# Reshaping a nanobody against a PH domain-containing protein

Our target was a PH domain-containing protein from Rhodobacterales: MTWDGKKIVGLRDQTVGENAALYEFLLLPEEQVVREFKSVRDCLICTDRRVISIDVQGLRGKKKEFVSIAYASVTAFSVETAGTFDLDSELKIWLSGMGLVQFEFLKGADVMPLISLLSKATIGAK

Our starting nanobody, numbered sequentially along its chain, was: QVQLVESGGGLVQAEGSLRLSCLVSGDVPDPNIMGWYRQAPGKQREFVARIFSSGNTAYADSVRGRFTISKDNSKKTLYLQMGSLQPEDTAVYYCRLQSYNAYWGQGTQVTVSS

Predicted complex (target, then binder):
Amino acid sequence: MTWDGKKIVGLRDQTVGENAALYEFLLLPEEQVVREFKSVRDCLICTDRRVISIDVQGLRGKKKEFVSIAYASVTAFSVETAGTFDLDSELKIWLSGMGLVQFEFLKGADVMPLISLLSKATIGAK
Amino acid sequence: QVQLVESGGGLVQAEGSLRLSCLVSGDVPDPNIMGWYRQAPGKQREFVARIFSSGNTAYADSVRGRFTISKDNSKKTLYLQMGSLQPEDTAVYYCRLQSYNAYWGQGTQVTVSS
């Protein structure tokens, strides 16, 4: 897996369920979807337990990659903004054993629920 | 603006059947995820069943094979058909709709007598 240093860009809000055909088979019965984001290439599903990243731009073979990132595996995170959320936001997540993963969200994306889940997990997981 | 109203609860004998309805009013984005949850006295609210915009469903292990979730988009109504009911199914049943926000109904009581 070459996820260390991976950066996913251009994420914007989606209505929860918009891309359910891509992820519904992965969800545990008790798992709640909190937020859903999508870019041209990727779909990011934030649940109460984890973030699921889906590479939706396949070649002709239609292969997709699904990556499950448990909040319990996050050791640190950072959020960069230009003083307000009127510019793209950058979220960096450091993972035990996997390194750094980065997400960029387009202006106006509601990233606060994800930040709250990360805050809770990085404090409460230890 | 979104309101969920459950109905169809009541008292039923063990091995009986009951059909719950949840009427959705107001404007809500589609697609969405709808489901049923229940809370027995002294216990936390637990998942029962869920239906996605695709029509695919998921069930808690305790109800799989006995309960069926469905919806009628033209009537804006979610259903839970409950069969082979047992006393442990006694609970308040709640309808839930998840879109950008999560919405809950007020609940309907189901009581299964032995």

Every structure and outcome here is a prediction from a structural model, plausible but never checked by experiment.

## Round 1: F52A+S99F

We began with binder F52, in CDR2, which rested against target E24 and L27, and S99, in CDR3, which grazed target T15 and V16. With F52A+S99F in the binder, predicted affinity fell sharply. No reliable pose emerged. Alanine may have left a gap where the ring had been, or the new phenylalanine may have crowded CDR3.

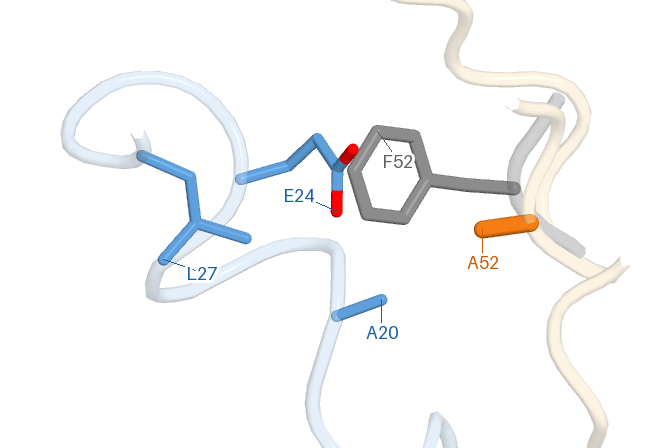
F52A beside target A20, E24 and L27, with the old side chain gray, the new one orange and target residues blue. These views use one predicted model apiece and draw its polar contacts as dashes; the text follows the consensus of the predictions, so the two can differ.

## Round 2: F52L+Q98E

Next came the same ring, along with binder Q98, which lay against target V16. F52L+Q98E raised a flag for a large predicted affinity loss. The model could not place the binder confidently. Leucine lacks phenylalanine's flat face, and glutamate beside a valine risks burying a charge; either could have mattered.

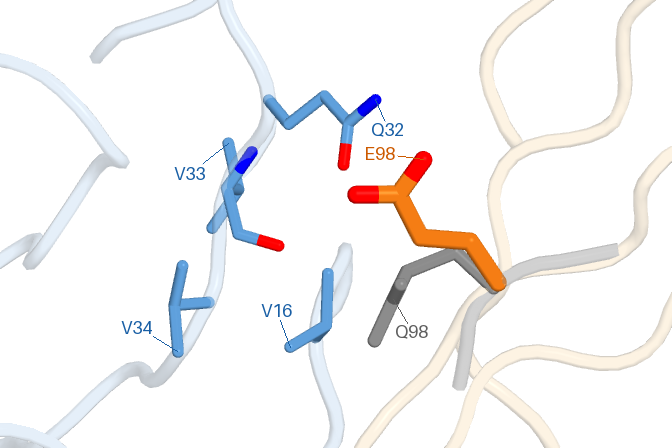
Q98E, laid onto the earlier pose, near target V16, Q32, V33 and V34.

## Round 3: I33P+R50W

Binder I33, in CDR1, covered target V16 and G17, while R50, in CDR2, hydrogen-bonded to the backbone of target L28, P29 and E31. By the model's reckoning, I33P+R50W was a far weaker binder than the best design so far. Its pose was uncertain. Tryptophan probably could not reproduce those bonds, and proline may have distorted CDR1.

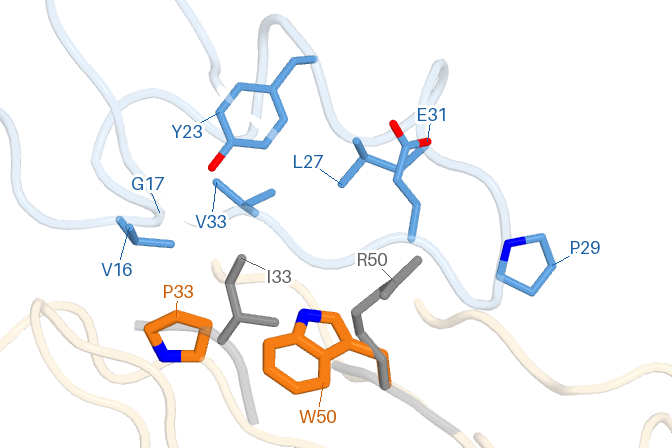
I33P+R50W, laid onto the earlier pose, near target V16, G17, P29 and E31.

## Round 4: P31Y+R50K

Here binder R50 changed together with P31, in CDR1, which leaned on target G17 and E18. The predicted affinity of P31Y+R50K seemed higher than that of the best design so far, and both substitutions were carried forward.

Y31 extended the packing to target T15, and K50 kept the backbone bonds to target P29 and E31. Elsewhere, binder N32 formed a backbone-to-backbone bond with target V16, binder Y37 bonded to target Q32, and binder A58 met target P29. The pair apparently let the whole face settle more closely.

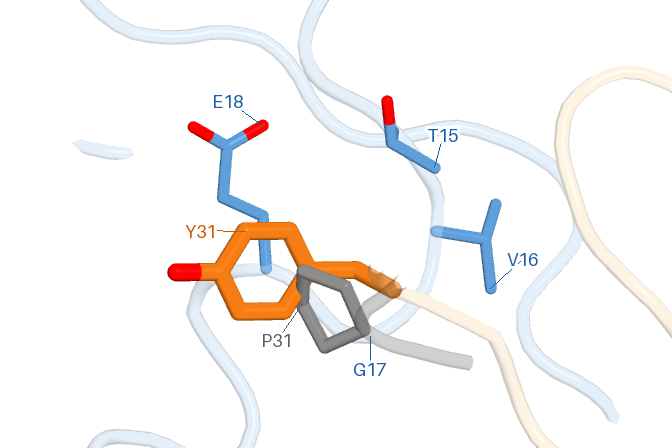
P31Y with target T15, V16, G17 and E18.

## Round 5: Y31I+S99T

Binder Y31 now spanned target T15, G17 and E18, and S99 brushed target T15, V16 and V34. Modelled binding with Y31I+S99T worsened greatly. No dependable pose remained. Isoleucine may have been a poor replacement for a broad ring, though threonine's share is unknown.

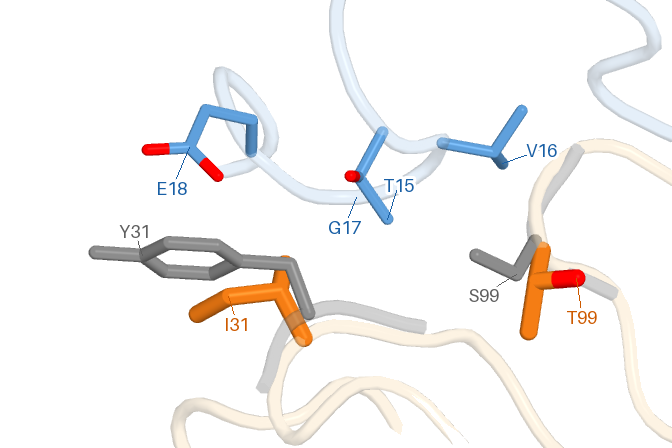
Y31I+S99T near target T15, V16, G17 and E18.

## Round 6: N56Y+Y100R

Binder N56, in CDR2, touched and hydrogen-bonded to target E24. Y100, in CDR3, lay on target Q14 and T15, its backbone bonded to target R35. N56Y+Y100R left the predicted hold on the target tighter, making this the best design so far.

Y56 gave up the hydrogen bond but packed against target E24 and F25. R100 kept the backbone bond and formed salt bridges with target D13 and D110. Those attractions plausibly outweighed repulsion from target R35, though the added aromatic packing could also explain the gain.

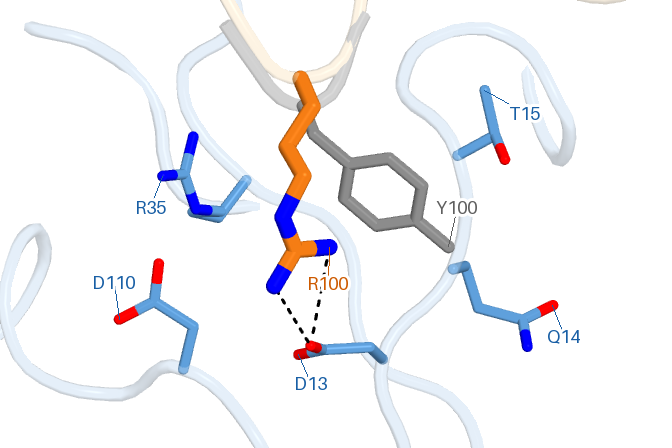
Y100R among target D13, Q14, T15, R35 and D110.

## Round 7: K50R+Y59Q

Binder K50 bonded to the backbone of target P29 and E31, and Y59, in CDR2, skimmed target P29. When K50R+Y59Q went in, predicted affinity fell. Arginine regained its bond to target L28, but Q59 made no lasting contact and binder A58 came off target P29. The extra bond perhaps did not repay the lost packing.

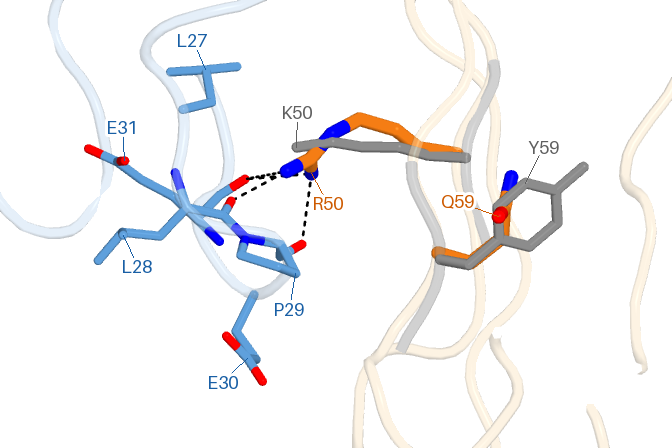
K50R+Y59Q beside target L27, L28, P29, E30 and E31.

## Round 8: N32D+S54A

Binder N32 paired its backbone with that of target V16, and S54, in CDR2, hydrogen-bonded to target E24. The model flagged N32D+S54A for a steep drop in affinity. It found no convincing pose. Alanine removed the bonding hydroxyl, and aspartate added negative charge toward an acidic surface, so both were suspects.

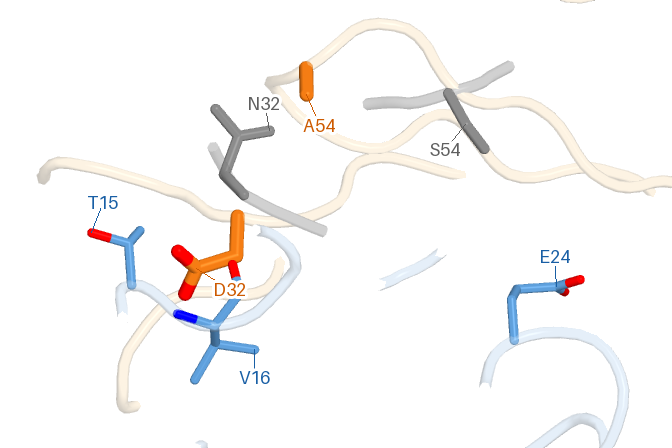
N32D+S54A near target T15, V16 and E24.

## Round 9: K50E+R96Q

Now we had two positive binder residues: K50, on the backbone of target P29 and E31, and R96, in CDR3, which touched and bonded to target Q32. The model reckoned K50E+R96Q a much weaker binder than the best design so far. Its placement was unresolved. Glutamate cannot donate bonds to backbone carbonyls, and target E30 and E31 probably disfavored the shift toward negative charge.

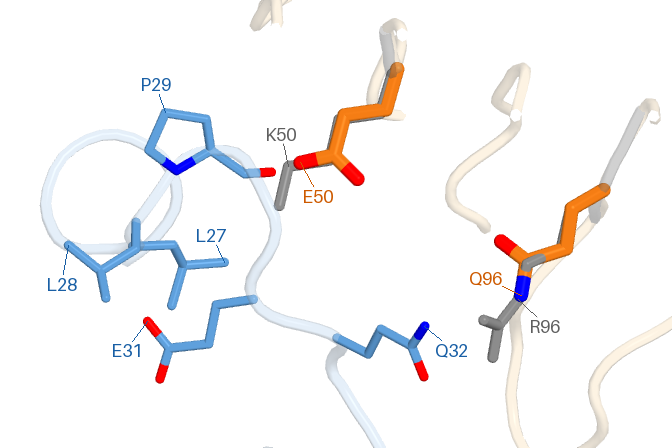
K50E+R96Q, laid onto the earlier pose, near target P29, E31 and Q32.

## Round 10: S54T+S99I

Then came two binder serines: S54, bonded to target E24, and S99, lightly touching target T15 and V16. Seemingly, S54T+S99I had higher predicted affinity than the best design so far, and it took over that role. T54 kept the bond, while I99 only grazed target V16, V34 and R35. The contacts offered little explanation for the gain.

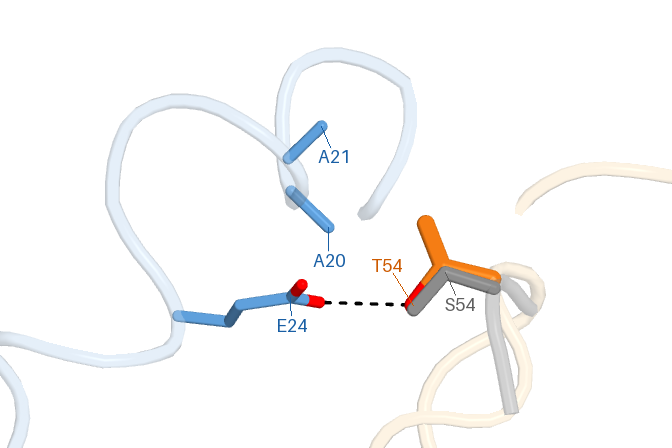
S54T beside target A20, A21 and E24.

## Round 11: A58G+R100S

Binder A58, in CDR2, rested on target P29, and R100 bridged target D13 and D110. Predicted binding with A58G+R100S worsened. Glycine lost its contact, and serine kept only the backbone bond to target R35. Binder K50 picked up contacts with target L28 and P29, apparently too little to replace the packing and salt bridges.

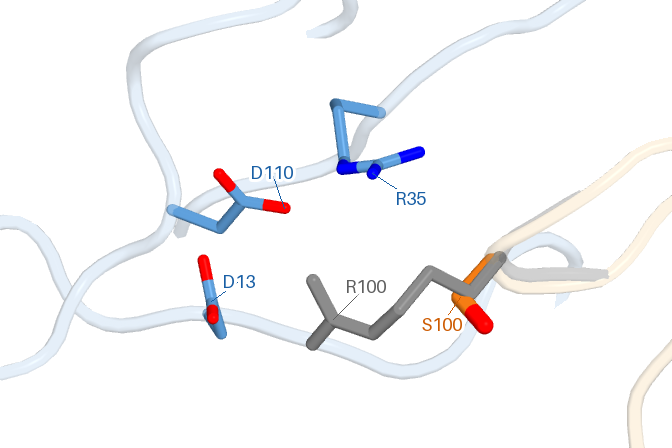
R100S with target D13, R35 and D110.

## Round 12: K50W+R100Q

Binder K50 held the backbone of target P29 and E31, while R100 paired with target D13 and D110. K50W+R100Q left the computed hold far looser. The model settled on no trustworthy pose. Removing positive charge at both acidic patches was a likely cause, perhaps compounded by tryptophan's bulk.

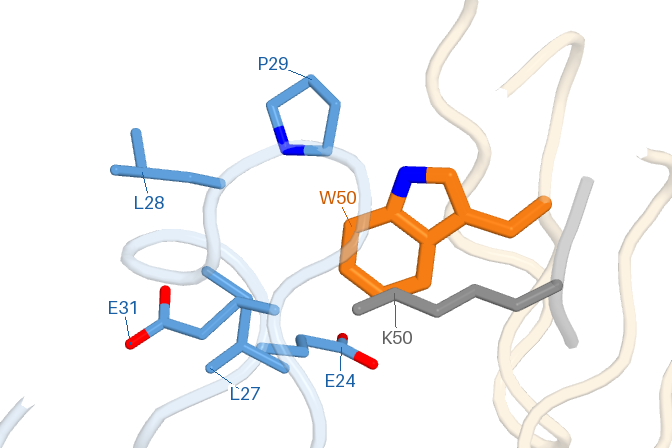
K50W near target E24, L27, L28, P29 and E31.

## Round 13: Y31H+N32M

In CDR1, binder Y31 covered target T15, G17 and E18, and N32 shared a backbone bond with target V16. With Y31H+N32M installed, predicted affinity declined.

Histidine kept tyrosine's partners, but methionine only brushed target V16. Binder I33 and Q98 gained packing on target G17 and V16, respectively, while binder F52 left target Y23. Because the missing bond had used the backbone, the loop had probably shifted.

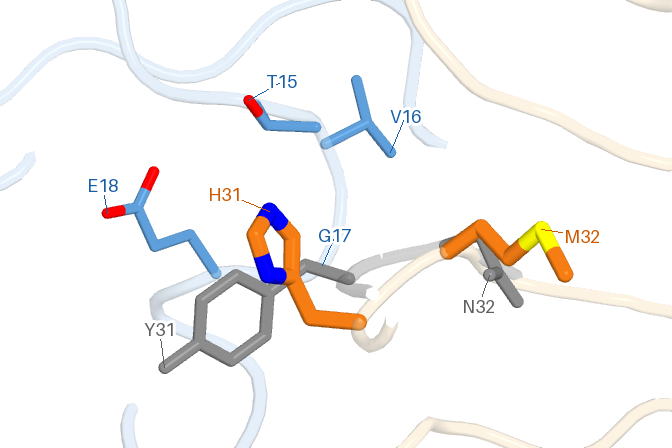
Y31H+N32M beside target T15, V16, G17 and E18.

## Round 14: R96L+Q98H

Binder R96 touched and bonded to target Q32, while Q98 skimmed target V16, V33 and V34. R96L+Q98H drew a flag for lower predicted affinity.

Leucine scarcely reached target Q32, and binder Y31 lost target G17. Yet H98 packed on target V16 and bonded to the backbone of target V33, binder I99 paired backbones with target V16, and binder I33 met target G17. Arginine's bond and charge may have been worth more than these additions.

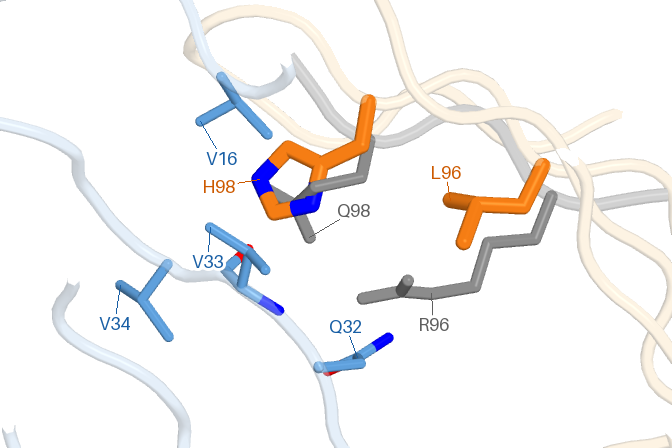
R96L+Q98H with target V16, Q32, V33 and V34.

## Round 15: T54W+R100W

Binder T54 bonded to target E24, and R100 to target D13 and D110. In the model's estimate, T54W+R100W bound far more weakly than the best design so far. No clear pose appeared. Two bulky rings had replaced a small hydroxyl and a positive charge, which likely suited those carboxylates better.

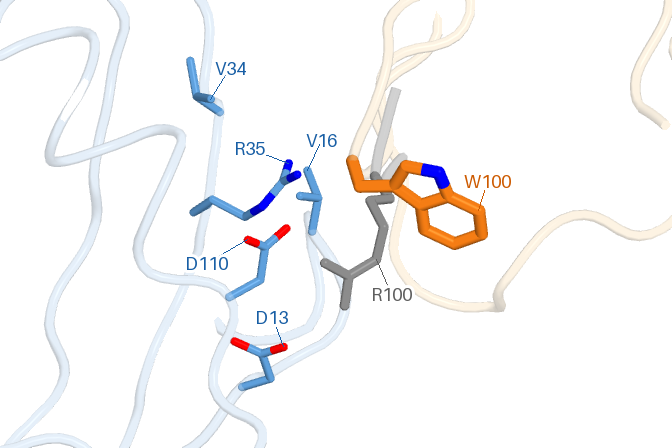
R100W, laid onto the earlier pose, near target D13, R35 and D110.

## Round 16: Y31L+R100D

We returned to binder Y31, on target T15, G17 and E18, and R100, with its salt bridges to target D13 and D110. The computed affinity of Y31L+R100D appeared lower than that of the best design so far.

Leucine made no steady contact, and aspartate retained only the backbone bond to target R35. Binder S53 bonded to the backbone of target G17 and binder Q98 packed on target V16, while binder F52 lost target Y23. This rearrangement presumably could not replace the ring and salt bridges.

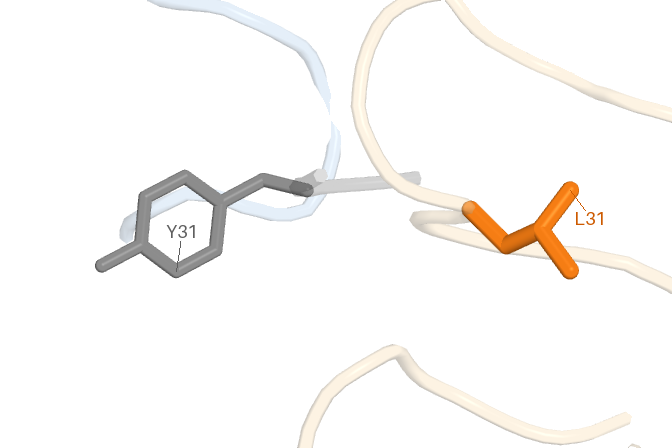
Y31L, with the old binder laid onto the new pose and no target residue close enough to draw.

## Round 17: Y31T+T54S

Binder Y31 lay across target T15, G17 and E18, and T54 bonded to target E24. Modelled binding with Y31T+T54S worsened markedly. Serine kept the bond, but threonine merely grazed the target from T15 to E18. Since earlier designs had tolerated S54, losing the ring was the likelier cause, though it was not isolated.

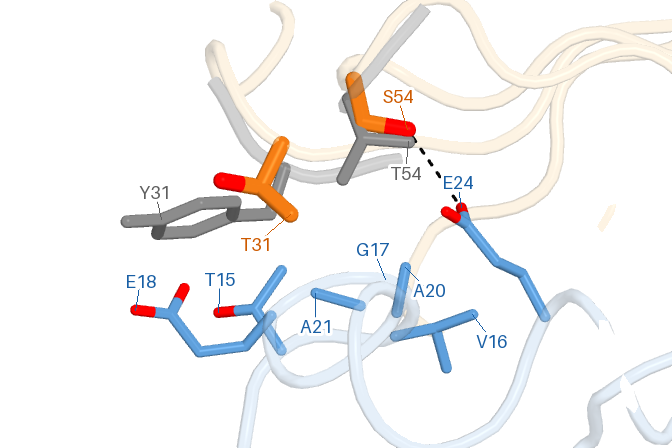
Y31T+T54S near target T15, G17, E18 and E24.

## Round 18: I33D+I99T

Binder I33 nestled against target V16 and V33, while I99 brushed target V16, V34 and R35. I33D+I99T left the predicted hold much looser. The model had no confident placement. Both substitutions put polar groups beside valines, and aspartate's charge was probably especially costly to bury.

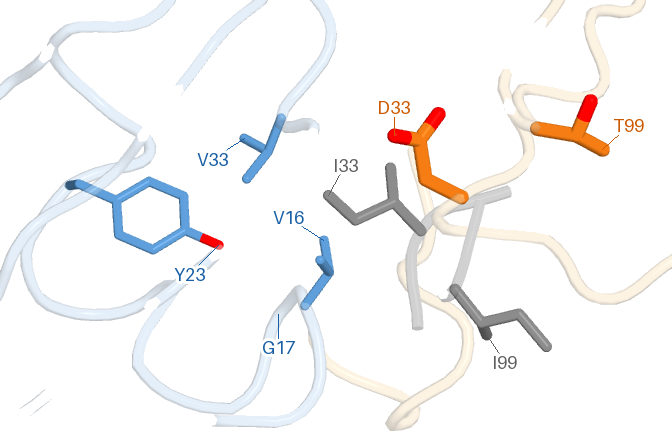
I33D+I99T near target V16, G17, Y23 and V33.

## What this target wants

The overall best design came from round 10 and carried P31Y+R50K+S54T+N56Y+S99I+Y100R. It was predicted to bind far better than the start, with moderate confidence in the interface.

Its sequence was: QVQLVESGGGLVQAEGSLRLSCLVSGDVPDYNIMGWYRQAPGKQREFVAKIFSTGYTAYADSVRGRFTISKDNSKKTLYLQMGSLQPEDTAVYYCRLQIRNAYWGQGTQVTVSS

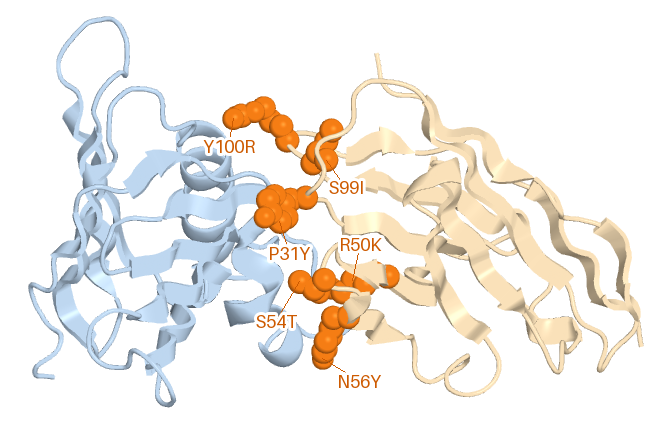
The whole final complex, with the target pale blue, the binder pale orange and side chains that differ from the start as orange spheres.

So what did the predictions favor? Substitutions always came in pairs, so these preferences are inferences. First, they favored positive hydrogen-bond donors on the binder: K50 at the backbone of target P29 and E31, R96 at target Q32, and R100 at target D13 and D110.

Second, they favored aromatic rings: binder Y31 over target T15, G17 and E18, F52 against target A20, Y23, E24 and L27, and Y56 on target E24 and F25. Binder position 54 suited a small hydroxyl facing target E24, and positions 33 and 99 suited isoleucine near the target's valines. Binder N32 supported the interface at target V16, Y37 at target Q32, and F47 and A58 at target P29.

The predictions argued against adding acidic residues to this face of the binder, removing its positive charges, shrinking the rings at 31 or 52, or placing tryptophan at 50, 54 or 100.